The starting design is a nanobody that rests its CDR2 and CDR3 loops against the strands and neighbouring loops of a bacterial mRNA interferase toxin of the RelE/StbE family, part of a type II toxin-antitoxin system.

Target sequence: MKAYEIQLSTRAKKQLKKLNPQIRDNIIPEIQKLATERFPNQFKHLTKHITADYRLRIGDYRVLYDVYDEDKVVLILVVGHRRDVYR

Starting nanobody: QVQLQESGGGLVQPGGSLRLSCAASGRTSSIKSMGWFRQAPGKGREFVASILWSRGIADYTDSVKGRFTISRDNAKNTMYLQMNNLKPEDTATYYCARGRLYGETILLDEVDHWGQGTQVTVSS

Residues are numbered sequentially along each chain, not by an antibody scheme. In the binder's CDR2, L52 touches target L75, and S54 hydrogen bonds to target Y68. Binder R55 forms salt bridges with target D53 and D66 and reaches the loop from H49 to A52. In CDR3, L101 leans on target Q7, Y102 lies across target Y68, D71, V73 and L75, and E104 and T105 hydrogen bond to target T10.

All structures and effects on binding described here come from a prediction model, not from experiments. Each variant mutates the binder and is compared with the parent, the best design so far.

What happens when CDR2 takes S54R and D59L?

Prediction: A loss, and the model cannot place the binder reliably. In the parent, S54 hydrogen bonds to target Y68, while D59 has no lasting contact. The long arginine may be hard to accommodate in this parent, but the two mutations cannot be judged separately.

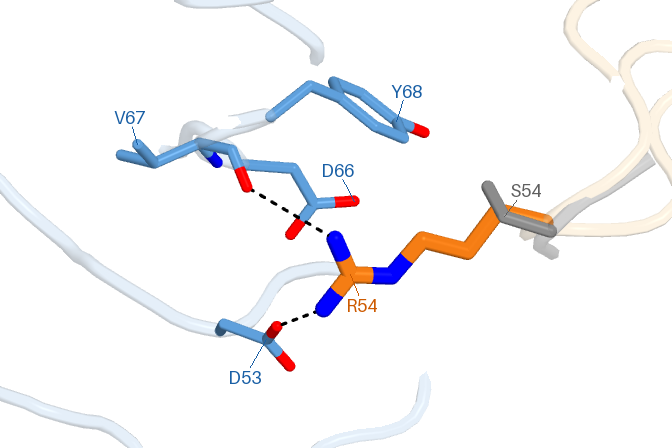
S54R near target D53, D66 and Y68, with the old side chain gray, the new one orange and target residues blue. These views use one predicted model apiece and draw its polar contacts as dashes; the description keeps to bonds found in a majority of the models.

How does Y102Q, in CDR3, affect binding?

Prediction: Predicted affinity decreases sharply, with no dependable binding mode. The tyrosine covers target Y68, V73 and L75 and hydrogen bonds to D71, while its backbone bonds to Q7. Glutamine can still form hydrogen bonds, so the likely problem is losing a broad ring over this largely nonpolar patch.

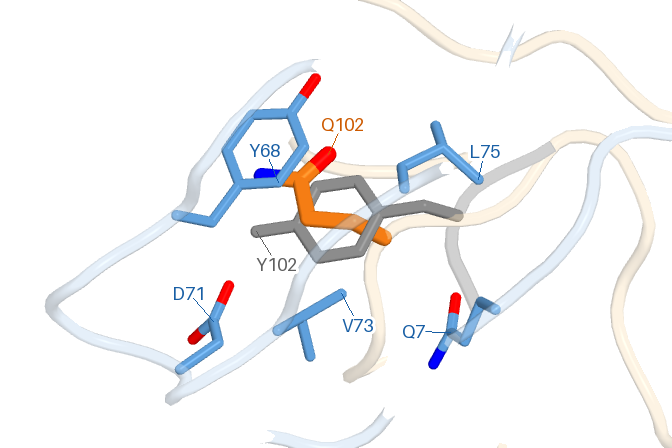
Y102Q with target Q7, Y68, D71, V73 and L75.

What about S30R in CDR1 together with L101K and E104D in CDR3?

Prediction: Essentially no change. R30 only grazes target E70, and K101 leans on Q7 as leucine did. The shorter D104 gives up the hydrogen bond to the backbone of target R11 but adds one to the T10 side chain. These look like even exchanges, and the parent stays.

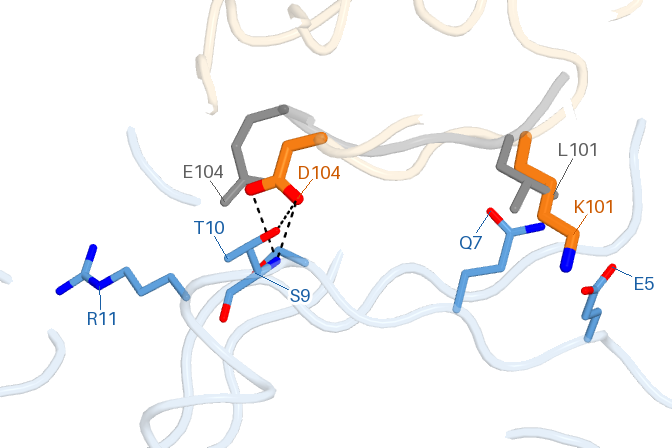
E104D and L101K with target E5, Q7, S9, T10 and R11.

Does it matter if CDR2 has L52I?

Prediction: The variant is much less likely to bind, by the model, which finds no clear placement for it. L52 touches target L75 on a strand. Isoleucine is just as hydrophobic but branches closer to the backbone, so shape probably matters here as well as chemistry.

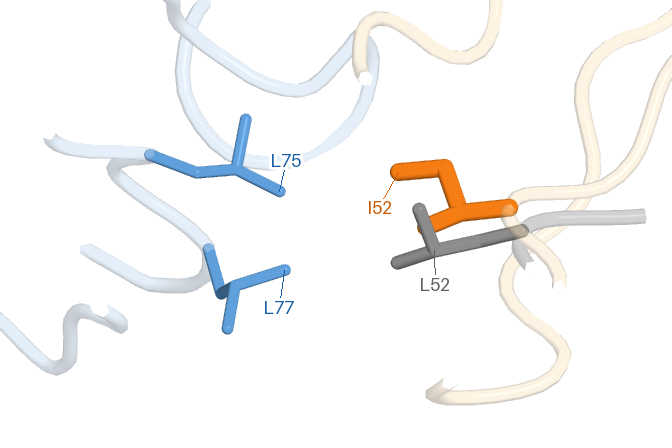
L52I beside target L75 and L77.

How do L101R and E104S fare together?

Prediction: They come out level with the parent and are not kept. R101 preserves the contact with target Q7 and adds a salt bridge to E5. S104 hydrogen bonds to target T10, which binder D59 now also engages, but loses the contacts with S9 and R11. Extra polar bonds need not bring a net advantage.

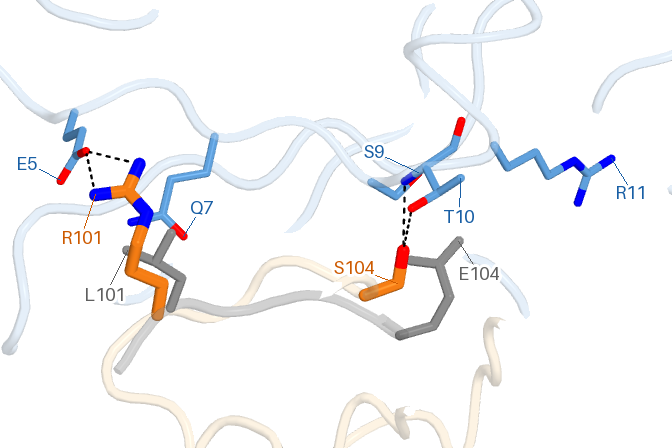
E104S and L101R with target E5, Q7, S9, T10 and R11.

What follows from L101Y, D109S and E110Q, all in CDR3?

Prediction: The variant comes out behind, and its position on the target is uncertain. Of the replaced residues, only L101 has a steady contact, with target Q7. A ring may fit poorly there, though removing two acidic side chains could also alter the loop.

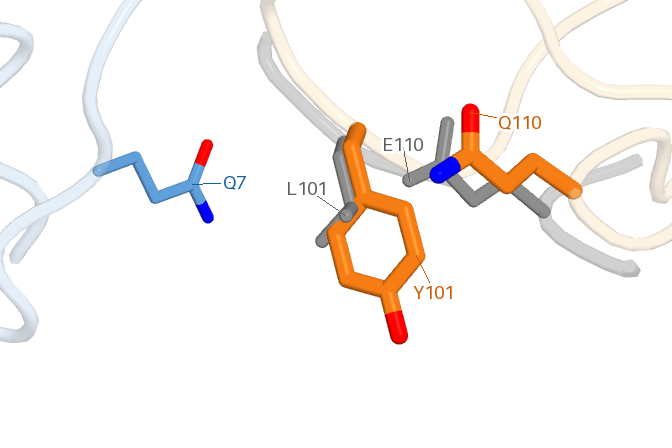
L101Y and E110Q, with target Q7.

What if L52M accompanies L101K and E104D?

Prediction: Predicted affinity increases, and this variant becomes the parent. M52 reaches target L77 as well as L75, K101 stays against Q7, and D104 hydrogen bonds to T10. Binder K32 gains a salt bridge with target D71. In exchange, binder R55, Y102 and T105 lose their links to target H49, L75 and T10, respectively. The flexible methionine may follow the hydrophobic strand better than leucine does.

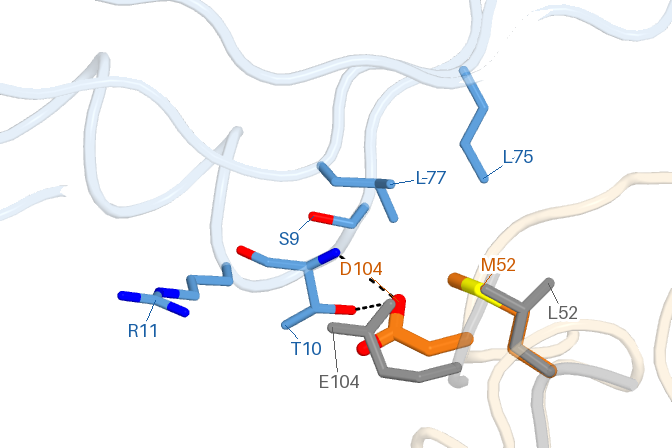
E104D and L52M with target S9, T10, R11, L75 and L77.

What is the effect of R55K, Y102T and T105L?

Prediction: A large loss, with no trustworthy complex. Lysine retains the charge that R55 offers target D53 and D66, but lacks its broad hydrogen-bonding group. Threonine cannot cover the surface under Y102, and T105 only skims target T10 in this parent. Either of the first two mutations could be responsible.

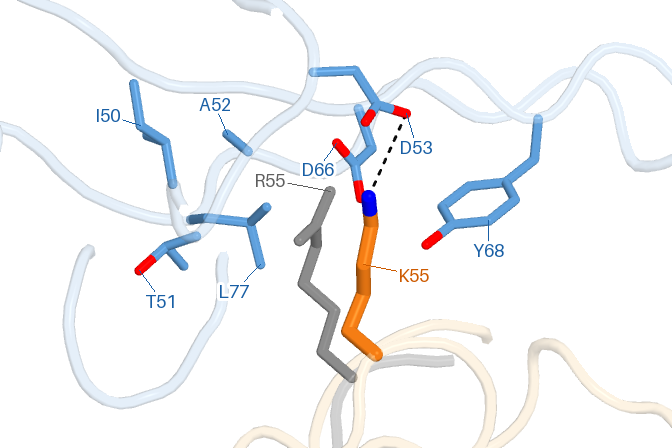
R55K with target I50, T51, A52, D53, D66, Y68 and L77.

How does R55F do alone?

Prediction: It falls far behind, and the model settles on no docking arrangement. R55 bridges target D53 and D66 and donates hydrogen bonds to the backbone of I50 and T51. Phenylalanine can do neither, which suggests that this acidic site needs charge and hydrogen-bond donors more than bulk.

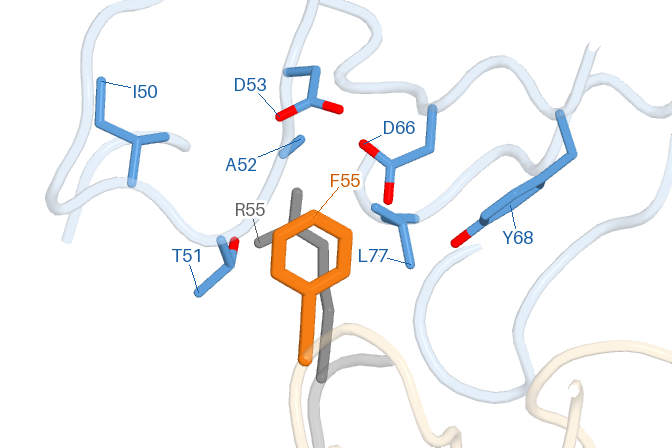
R55F with target I50, T51, A52, D53, D66, Y68 and L77.

What does S30R do by itself in this parent?

Prediction: It gives a gain and is carried forward. Serine has no steady partner, whereas R30 forms a salt bridge with target E70, plausibly extending the interface. Binder Y102 also regains target L75. This design differs from the earlier S30R, L101K, E104D variant only by L52M, so the methionine appears to help too.

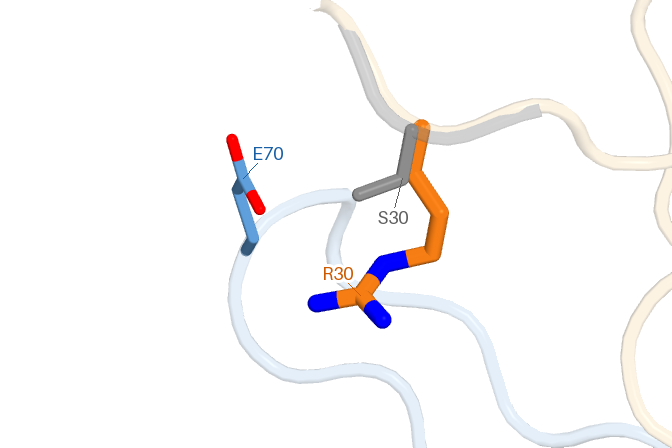
S30R beside target E70.

What happens with R55N in CDR2 and G103D in CDR3?

Prediction: Predicted affinity drops steeply, and no convincing fit emerges. Asparagine is too short and uncharged to reproduce the salt bridges to target D53 and D66. G103 lies close to target Q7 and L75, where an aspartate might be crowded. Both mutations are suspect.

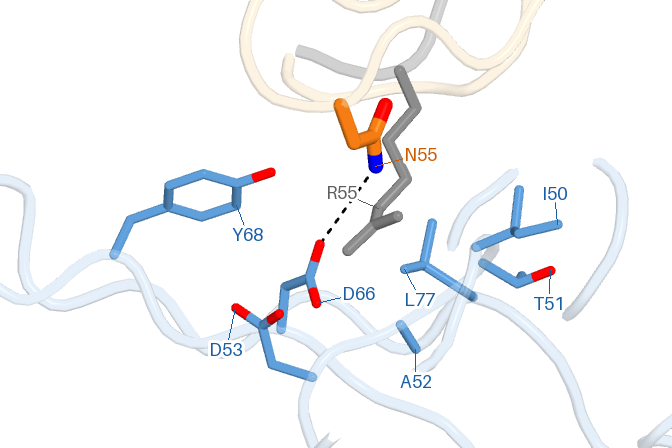
R55N with target I50, T51, A52, D53, D66, Y68 and L77.

How does the pair D59F and Y102H compare?

Prediction: It is far less likely to bind, by the model. H102 keeps the hydrogen bonds to target Q7 and D71 and still touches Y68, but no longer reaches V73 or L75. F59 finds no stable partner, and binder K32 loses its salt bridge to target D71, although binder S54 now rests against target Y68. Reduced nonpolar coverage is a likely contributor.

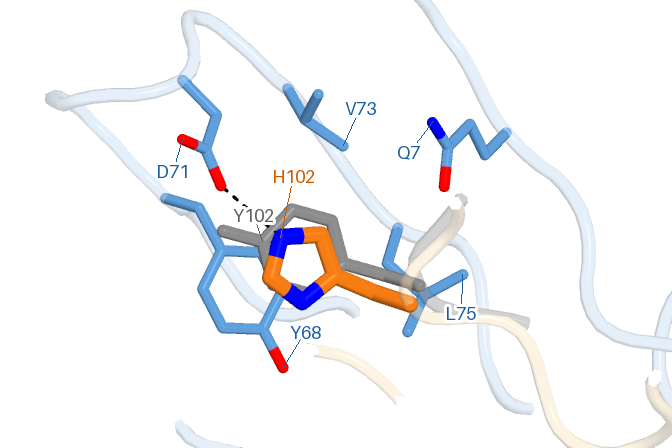
Y102H with target Q7, Y68, D71, V73 and L75.

And Y102H combined with S54L and R55A?

Prediction: The result is a large loss, with the binding mode unresolved. Leucine removes the hydrogen bond to target Y68, alanine removes the salt bridges to D53 and D66, and histidine shrinks the ring at binder position 102. With both loops altered, no single cause can be assigned.

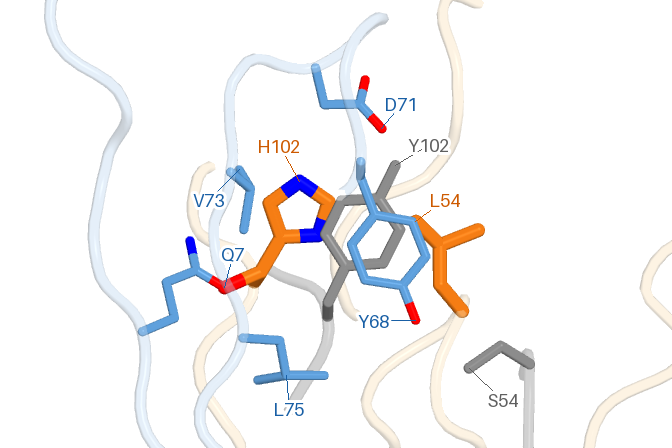
Y102H and S54L with target Q7, Y68, D71, V73 and L75.

What do D59E and Y102W bring?

Prediction: This variant comes out behind the parent. E59 makes fuller contact with target T10. W102 preserves most of the tyrosine's interactions, including the hydrogen bond to target D71, but misses L75. The larger ring may match the patch less well, although D59E could share the cost.

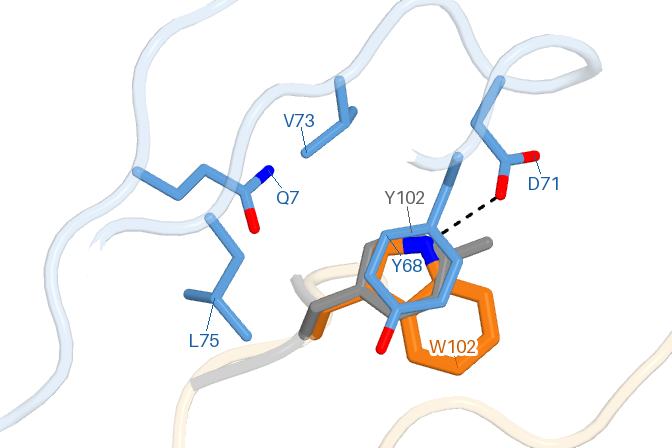
Y102W with target Q7, Y68, D71, V73 and L75.

What if CDR3 takes Y102V and G103V?

Prediction: Binding is expected to weaken greatly, and the model cannot seat the nanobody with confidence. V102 is hydrophobic but lacks the tyrosine's reach and its hydroxyl for target D71. V103 adds branching near target Q7 and L75, where glycine may give the loop room to turn.

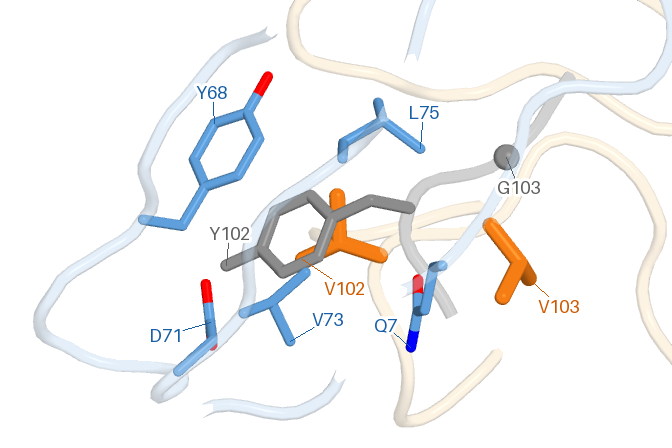
Y102V and G103V with target Q7, Y68, D71, V73 and L75.

How does K101Y fare alone?

Prediction: Predicted affinity decreases markedly. Tyrosine touches target Q7 just as lysine does, so the contacts do not explain the loss. Since leucine, lysine and arginine all appear tolerated here, the rigid ring is a likelier cause than the missing charge.

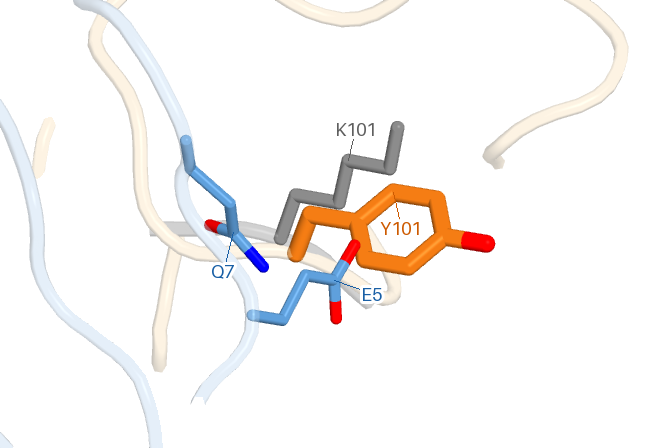
K101Y beside target E5 and Q7.

What comes of M52L and I57L in CDR2 with D104V in CDR3?

Prediction: A large loss, leaving no credible bound arrangement. Position 52 reverts to the leucine that touched target L75 but not L77, and I57L reshapes a side chain at the edge of L77. Valine cannot supply the side-chain hydrogen bonds that D104 can offer target T10. Any of these may contribute.

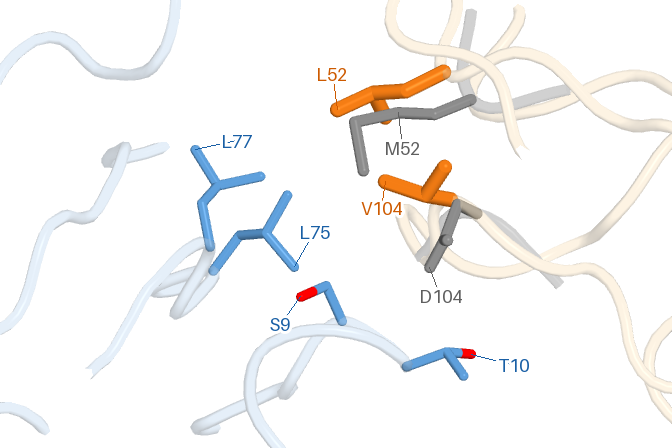
M52L and D104V with target S9, T10, L75 and L77.

What do S54R and D59L do in the present parent?

Prediction: The variant comes out ahead and becomes the parent. R54 trades the serine's hydrogen bond for side-chain contact with target Y68 and joins binder R55 in salt bridges to D53 and D66. L59 settles against target T10, and binder T105 recovers its hydrogen bond there. Binder M52 keeps target L75 but exchanges L77 for S9. The same pair gave a predicted loss in the starting design, so its benefit evidently depends on mutations acquired since.

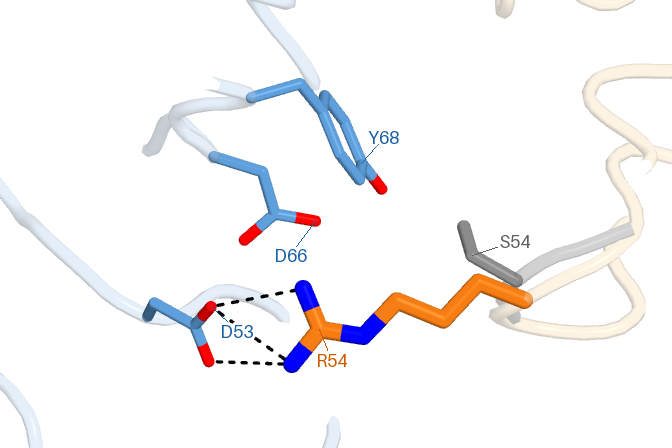
S54R with target D53, D66 and Y68.

The best design carries S30R, L52M, S54R, D59L, L101K and E104D. It is far ahead of the start in the prediction, though the model is only moderately confident of its interface.

Final nanobody: QVQLQESGGGLVQPGGSLRLSCAASGRTSRIKSMGWFRQAPGKGREFVASIMWRRGIALYTDSVKGRFTISRDNAKNTMYLQMNNLKPEDTATYYCARGRKYGDTILLDEVDHWGQGTQVTVSS

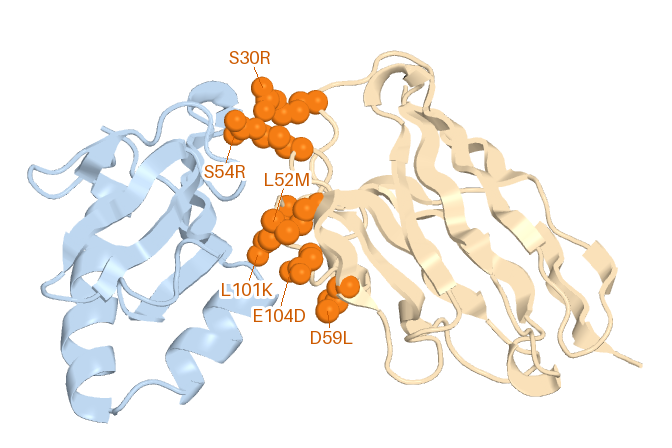
The final complex, with the target pale blue, the binder pale orange and side chains that differ from the start as orange spheres.

For this target, the predictions favor positive charge facing D53 and D66, supplied by binder R55 and, in a suitable background, R54. They favor tyrosine at binder position 102, covering target Y68, V73 and L75 while hydrogen bonding to D71, and a flexible methionine at position 52 against target L75.

Around this core, binder position 101 suits a non-aromatic chain along target Q7, and K101 also pairs with target E5 in the final model. Small polar side chains at 104 and 105 hydrogen bond to target T10, with L59 alongside. Binder K32 meets target D71. Arginine at 30 gives a predicted gain, although its bridge to target E70 is not a steady feature of the final complex.

The predictions argue against replacing binder R55 or Y102, even with similar residues, and against isoleucine at 52 or tyrosine at 101. Keeping G103 is the cautious choice, since it changes only alongside other damaging candidates. A combination that falls behind in one parent may still be favored in another.